User: What is the starting design, and how does it sit on its target?

Expert: It is a 73-residue minibinder with three helices, set against a thioesterase from Alcaligenaceae. All structures and binding effects here are computed predictions, not measurements.

Target sequence: MDRPVAMQAFNNAIETEKPDFETFFLARFLDLRFAYPENTCVVTFELKDFMFNPQGSLHGGIIATALDISMGHLLKHVQGPGTTLEMKTQYVKAARQGTVTCKGEFTRRGRTVSFLKSTMVDDQDQVIAFATATWMQLKSAS

Starting binder: HSDEEYDDEELVRDILDDGDDDGDEGLERAERLLDLLDRPKPLLSGEQAADAERFMRYLREGIREARRRRRHQ

Predicted starting complex, target first:
């Protein structure tokens, strides 16, 4: 592991984090970038070796985390925060370098329950992984 | 169809119809969603618990009606 890179990521996160969407510690530590084009949420980040499994590719847990974040941020952006009730992830291809992008989308958008999906691609637009999930609104009045 | 948001009853109906009311798939999806929501949720707020109960009432009624129609066909 490149310790200076990991330390810089940690120090930046600790110095800039706020307990809120886009800015919470994990988002800062992974250096996630957010955009919301056309009823989607696009989450982009550069791979760092501290994100890798022992085989030297992006850890499946971090893949799932980024997919979940893209769906949750889309939901919050459109109609307010919710919680993941279930998520199913399919892993297609290892990723070892460069930039990856998750695109969160609604499958069905409901007042209380929504169905969402997200796909992670590399910078050659090859699919790394995808997920489907069921989300519940944290509150119905806001 | 460009509908932006379903209310609870509309979503349940849409799940059960699954575009053409094809019998088993819509019912199985609704039953799985009911099972998911009916799990113990000790960390949910009172408002979330009330919302889940309301949604489950629509699911239970829709599932009962779908099962009745299948028995009478």
């Amino acid at each position: 592991m490149d310790r200076p890179v990991a330390m810089q990521a940690f120090n930046n996160a600790i110095e800039t984090e706020k307990p809120d969407f886009e800015t919470f510690f994990l988002a800062r530590f992974l250096d996630l970038r957010f955009a919301y084009p056309e009823n989607t949420c696009v989450v982009t980040f550069e791979l760092k070796d501290f994100m890798f499994n022992p085989q030297g590719s992006l850890h499946g847990g971090i893949i799932a985390t980024a997919l979940d974040i893209s769906m949750g941020h889309l939901l919050k952006h459109v109609q307010g925060p919710g919680t993941t009730l279930e998520m199913k992830t399919q892993y297609v291809k290892a990723a070892r370098q460069g930039t990856v992008t998750c695109k969160g989308e609604f499958t069905r958008r409901g007042r209380t329950v929504s169905f969402l999906k997200s796909t992670m691609v590399d910078d050659q637009d090859q699919v790394i992984a995808f997920a489907t999930a069921t989300w519940m609104q944290l509150k119905s009045a806001s | 169809h460009s509908d932006e948001e379903y209310d609870d009853e509309e979503l349940v109906r849409d799940i059960l119809d699954d575009g053409d009311d094809d019998g088993d798939e819509g019912l199985e999806r609704a039953e799985r969603l009911l099972d998911l929501l009916d799990r113990p949720k000790p960390l949910l707020s009172g408002e979330q618990a009330a919302d889940a109960e309301r949604f489950m009432r629509y699911l239970r009624e829709g599932i009962r009606e779908a099962r009745r129609r299948r028995r009478h066909q």

The binder's N-terminal loop follows the target's R108 to R111, with Y6 making backbone hydrogen bonds and E5 forming a salt bridge to R109. From helix 1, L11 and I15 reach target V113 and F115, while D14 and nearby D18 pair with target R108. L36 in helix 2 lies across target strand residues L85, E86 and T134. Helix 3 meets target V113, M136 and L138. This design is the current lead, against which variants are compared until one improves on it.

User: What does A52S do in helix 3?

Expert: It is computed to be neutral. Serine touches target M136 just as alanine does, so either small side chain seems to fit.

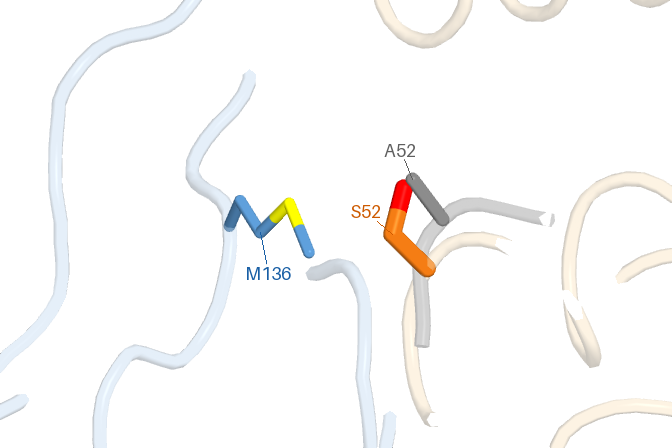
A52S beside target M136, with the old side chain gray, the new one orange and target residues blue. Throughout, dashed lines are the polar contacts of just the one model drawn; the discussion ignores those that don't recur across predictions.

User: And L36E in helix 2?

Expert: That variant is a poorer predicted binder. Leucine covers target L85, E86 and T134, whereas glutamate reaches only E86. It probably gives up nonpolar contact while bringing two negative charges together.

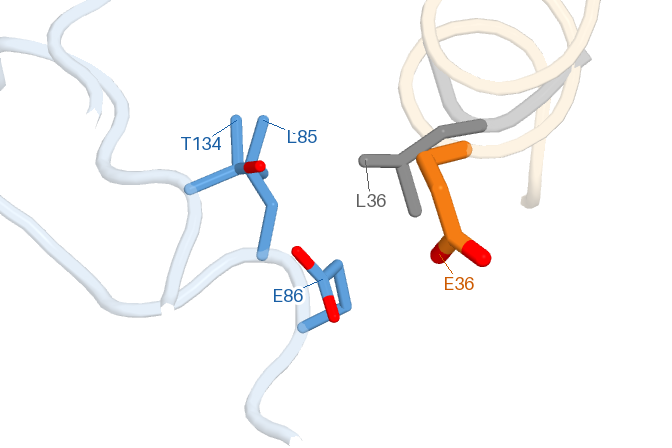
L36E with target L85, E86 and T134.

User: How does Y6E/R29V/D51H fare?

Expert: It is computed to be strongly unfavorable. Binder E6 keeps the backbone hydrogen bonds but loses tyrosine's contact with target R108, and E5 loses its salt bridge. V29 removes a positive charge near R108, and H51 settles against target S140. No single substitution can be blamed.

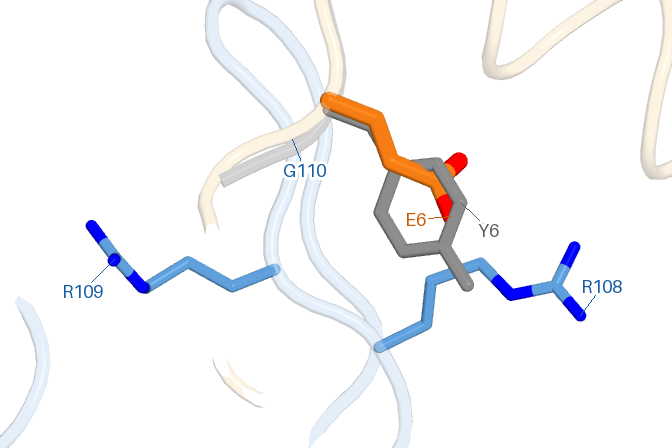
Y6E with target R108, R109 and G110.

User: What about reversing a charge with E4K?

Expert: Predicted binding is about the same. Either side chain only grazes target R109, which may be why its charge matters little.

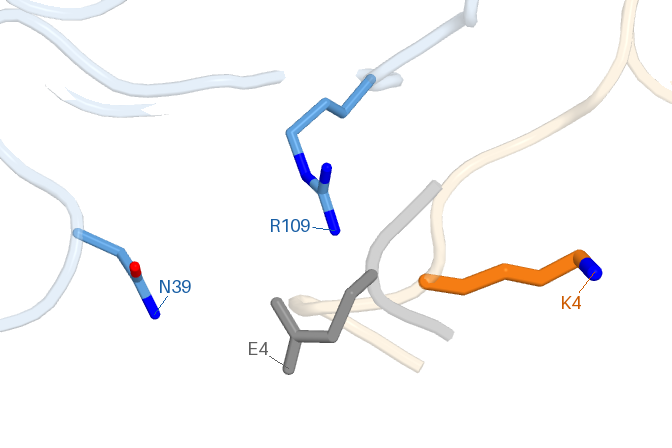
E4K near target N39 and R109.

User: What happens with L33I?

Expert: The substitution is computed to make little difference. Isoleucine rests against target F115, which leucine only brushes. Binder R32 gains a salt bridge to target E86 while D18 loses its own to R108, so the changes may offset each other.

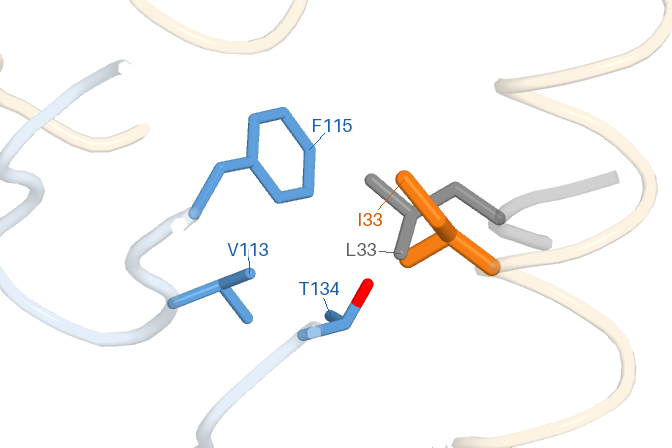
L33I with target V113, F115 and T134.

User: And E5Y/D8N/F55I?

Expert: Together they are computed to be neutral. Binder Y5 gives up the salt bridge but lies along target R109, G110 and R111. N8 preserves the hydrogen bond to target T112, and I55 still meets V113. The lost charge pair may be dispensable, though the other substitutions could mask a cost.

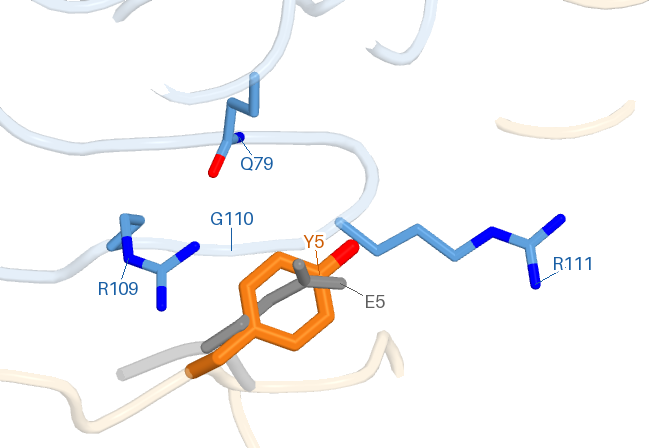
E5Y with target Q79, R109, G110 and R111.

User: What does D8N/I15S/Q48I give?

Expert: A much poorer predicted binder, with no reliable placement on the target. In the current lead, these positions contact target T112, F115 and L138, respectively. D8N also appears in the preceding neutral variant, so suspicion falls on shrinking the nonpolar I15 or replacing the polar Q48, though neither is isolated.

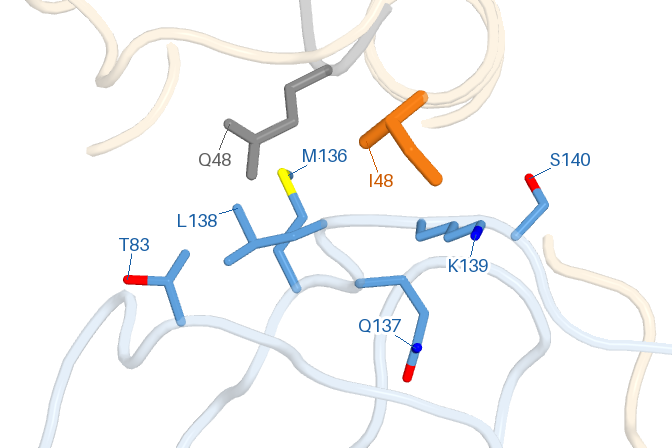
Q48I with target T83 and M136 through S140.

User: How about Y6M/G26Q/A49L?

Expert: Predicted binding is essentially unchanged. Binder M6 keeps both the contact with target R108 and the backbone hydrogen bonds to R109 and R111, suggesting that an aromatic ring is unnecessary. Positions 26 and 49 make no lasting target contact before or after.

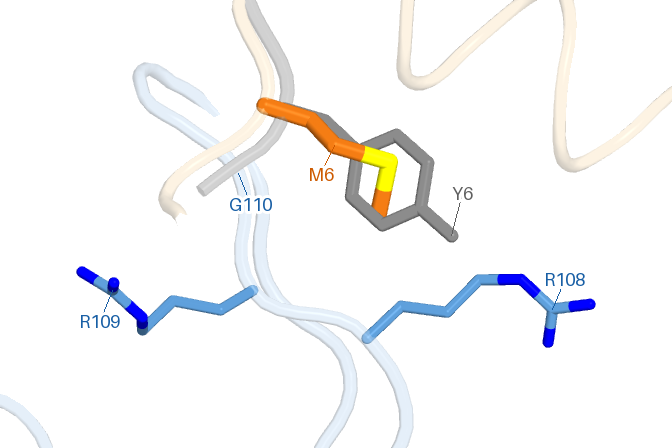
Y6M with target R108, R109 and G110.

User: What does L36R do?

Expert: It is computed to be highly unfavorable. Arginine forms a salt bridge with target E86, but loses leucine's contacts with L85 and T134 and approaches the positive K88. With both charges faring worse, nonpolar coverage seems to be what this position supplies.

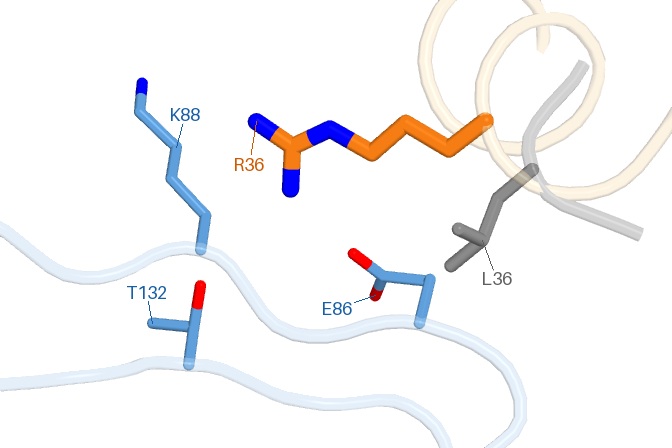
L36R with target E86, K88 and T132, the old binder overlaid on the new pose.

User: And R29K/L36F/L37Y?

Expert: This is a far poorer predicted binder, and its position on the target is uncertain. Two aromatic rings replace leucines near target L85 and might crowd the strands, but there are no dependable contacts to confirm that or to exclude a role for R29K.

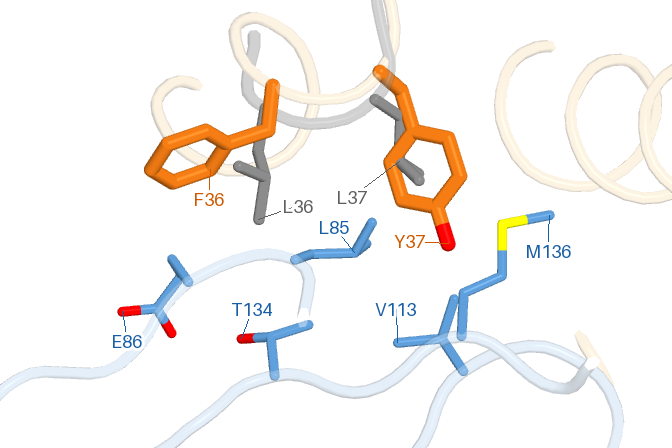
L36F and L37Y with target L85, E86, V113, T134 and M136.

User: What comes of L33Y?

Expert: The computed effect is unfavorable. Tyrosine contacts target F115 and hydrogen-bonds to R108, but binder L11 loses V113, I15 loses F115, and E5 loses its salt bridge. The larger ring may displace helix 1, a cost the isoleucine variant avoids.

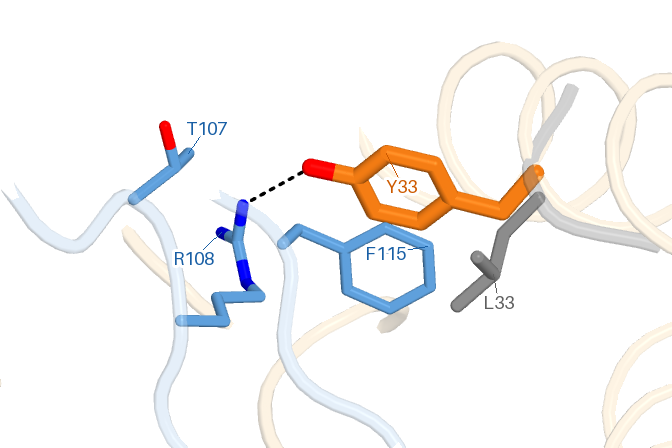
L33Y with target T107, R108 and F115, the old binder overlaid on the new pose.

User: What about E5D/D18G/D51H?

Expert: The combination is computed to be very unfavorable. Binder D5 keeps the salt bridge to target R109 but no longer lies against the loop, G18 cannot pair with R108, and H51 touches S140. D51H now appears in two much poorer variants, although never alone.

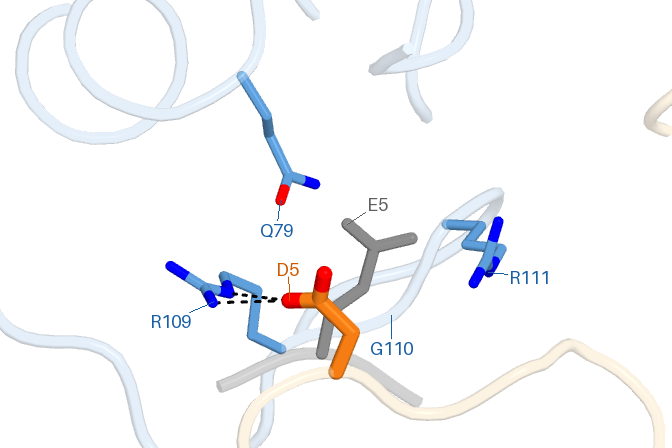
E5D with target Q79, R109, G110 and R111.

User: How does Y6S compare?

Expert: It is a poorer predicted binder. Serine loses the contact with target R108 and the backbone hydrogen bonds to R109 and R111. A larger side chain probably helps hold the binder's backbone where those bonds can form.

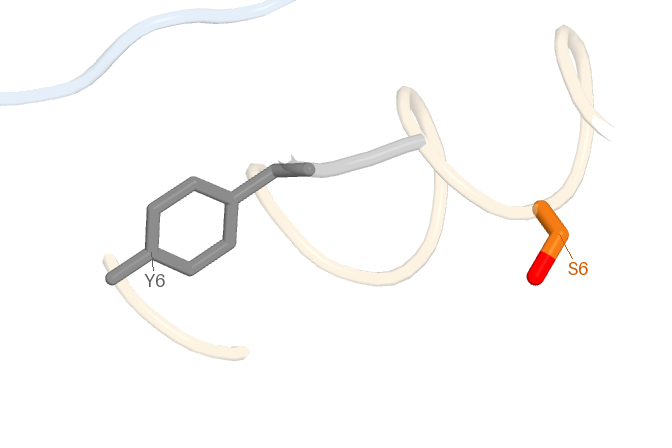
Y6S, the old binder overlaid on the new pose, with no target residue close enough to draw.

User: And E5L?

Expert: E5L is computed to be favorable and becomes the current lead. Leucine gives up the salt bridge to target R109 and lies along R109, G110 and R111. Arginine has a hydrocarbon stem beneath its charged tip, and covering those stems may be worth more than an exposed charge pair. Tyrosine makes similar contacts in a neutral combination, so the details of fit may also matter.

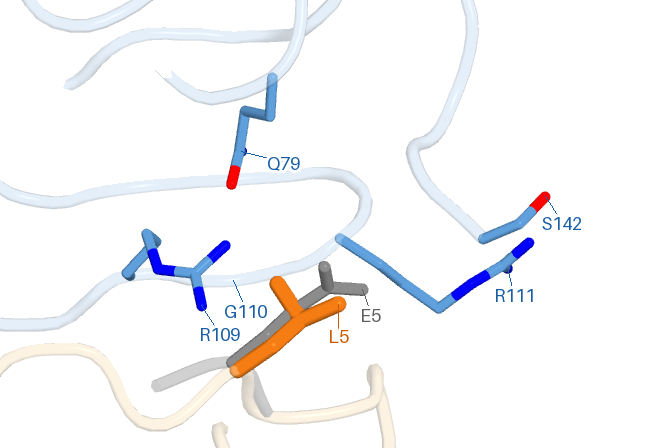
E5L with target Q79, R109, G110, R111 and S142.

User: What does D8E/D14E/L33I do on that background?

Expert: It makes a much poorer predicted binder. Binder E8 adds a salt bridge to target R111, E14 keeps its bridge to R108 but no longer nestles against it, and I33 stays on F115. Meanwhile, binder Q48 and D51 lose hydrogen bonds to target Q137 and S140. The longer acids may shift the binder, but their effects are not separated.

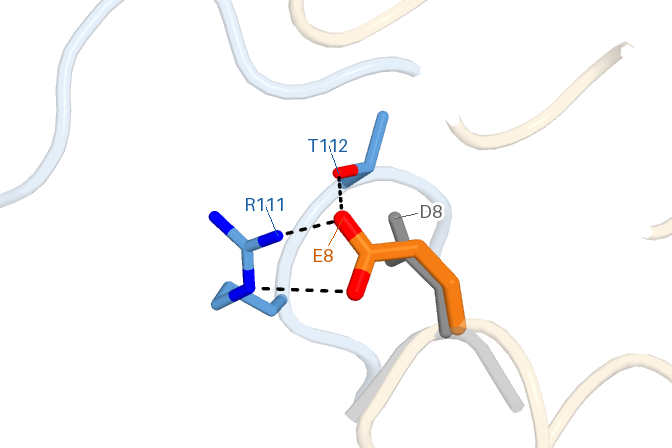
D8E with target R111 and T112.

User: What about D3N/D14S/L44W?

Expert: This variant is a better predicted binder and takes over as the current lead, retaining E5L. Binder N3 adds hydrogen bonds to target N39 and R109. S14 replaces a salt bridge with hydrogen bonds to R108, which pairs with binder D18 again. W44 reaches target L85 and M136, where leucine has no lasting contact. A broad ring suits that nonpolar patch, but the credit belongs to the combination.

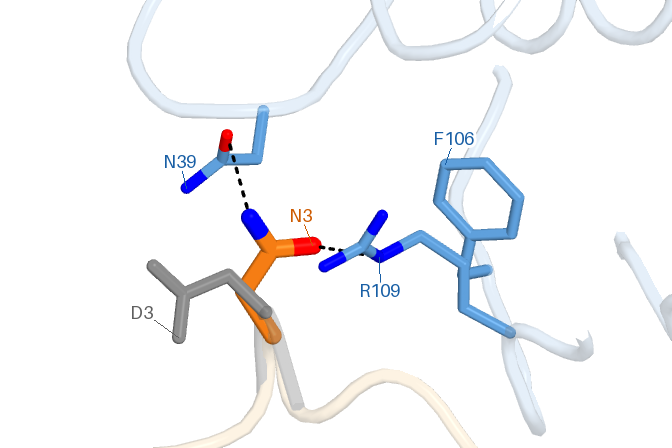
D3N with target N39, F106 and R109.

User: What does L11F change?

Expert: It is computed to be neutral, so it is not kept. Phenylalanine extends leucine's contacts with target R108 and V113 to R109, G110, S114 and F115. The contacts do not explain why this brings no gain.

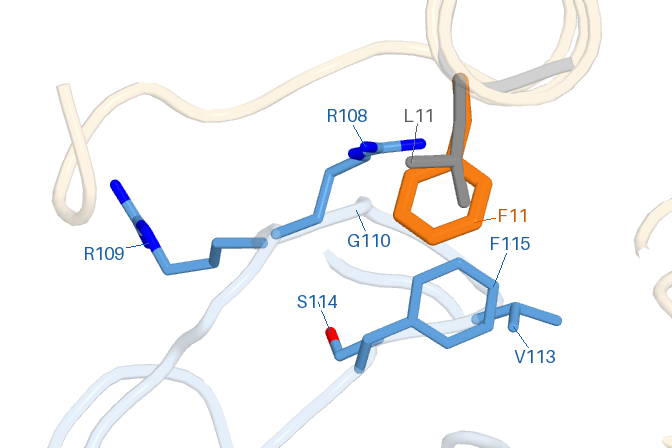
L11F with target R108, R109, G110, V113, S114 and F115.

User: And S2P/Y6L/L11F?

Expert: The set is computed to be favorable and becomes the current lead. Binder P2 meets target T107 and makes a backbone hydrogen bond with R109, where serine has no stable contact. L6 preserves tyrosine's interactions, and F11 again spreads across the loop and strands. Since L11F alone is neutral, the gain appears to need S2P, Y6L or both, perhaps together with F11. Proline may help by stiffening the terminus.

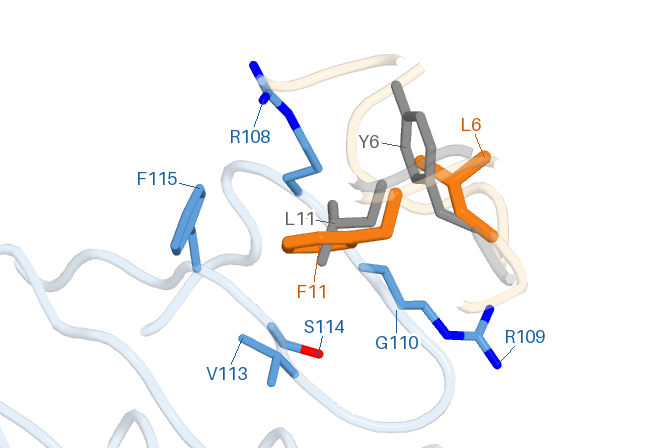
L11F and Y6L with target R108, R109, G110, V113, S114 and F115.

User: Which design is best overall?

Expert: The one carrying S2P/D3N/E5L/Y6L/L11F/D14S/L44W. It is a far better predicted binder than the start, and its interface is modelled with confidence.

Final binder: HPNELLDDEEFVRSILDDGDDDGDEGLERAERLLDLLDRPKPLWSGEQAADAERFMRYLREGIREARRRRRHQ

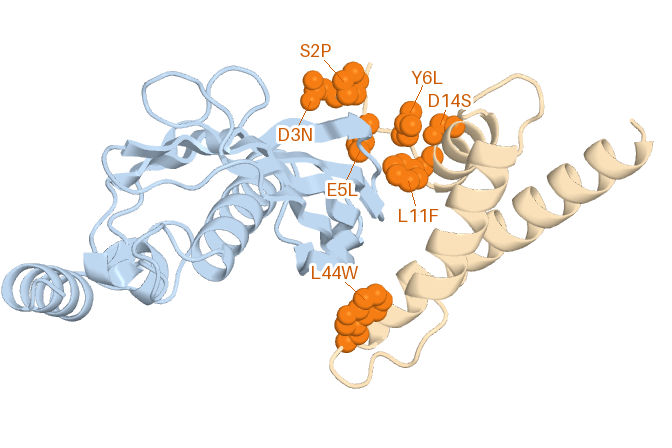
The final complex, with the target pale blue, the binder pale orange and side chains that differ from the start shown as orange spheres.

User: What does this target want from a binder?

Expert: The predictions favor a binder that follows the target's R108 to R111 with backbone hydrogen bonds and nonpolar side chains. Leucine suits binder position 5, and position 6 accommodates leucine, methionine or tyrosine. Proline at 2 and asparagine at 3 extend this contact, though both arrive in combinations.

On the strands, the favored design covers target V113 and F115 with nonpolar residues at binder positions 11, 15, 33 and 55. It keeps leucine at 36 over target L85, E86 and T134, and places tryptophan at 44 against L85 and M136. Polar contacts line the edges, joining binder D8 to target T112, D18 to R108, Q48 to Q137 and D51 to S140.

The predictions disfavor glutamate or arginine at binder position 36, tyrosine at 33 and serine at 6. Paired aromatics at 36 and 37, serine at 15, isoleucine at 48 and histidine at 51 are suspect, but only from combinations. Above all, predicted binding tends to suffer when a new salt bridge or hydrogen bond comes at the expense of nonpolar contact.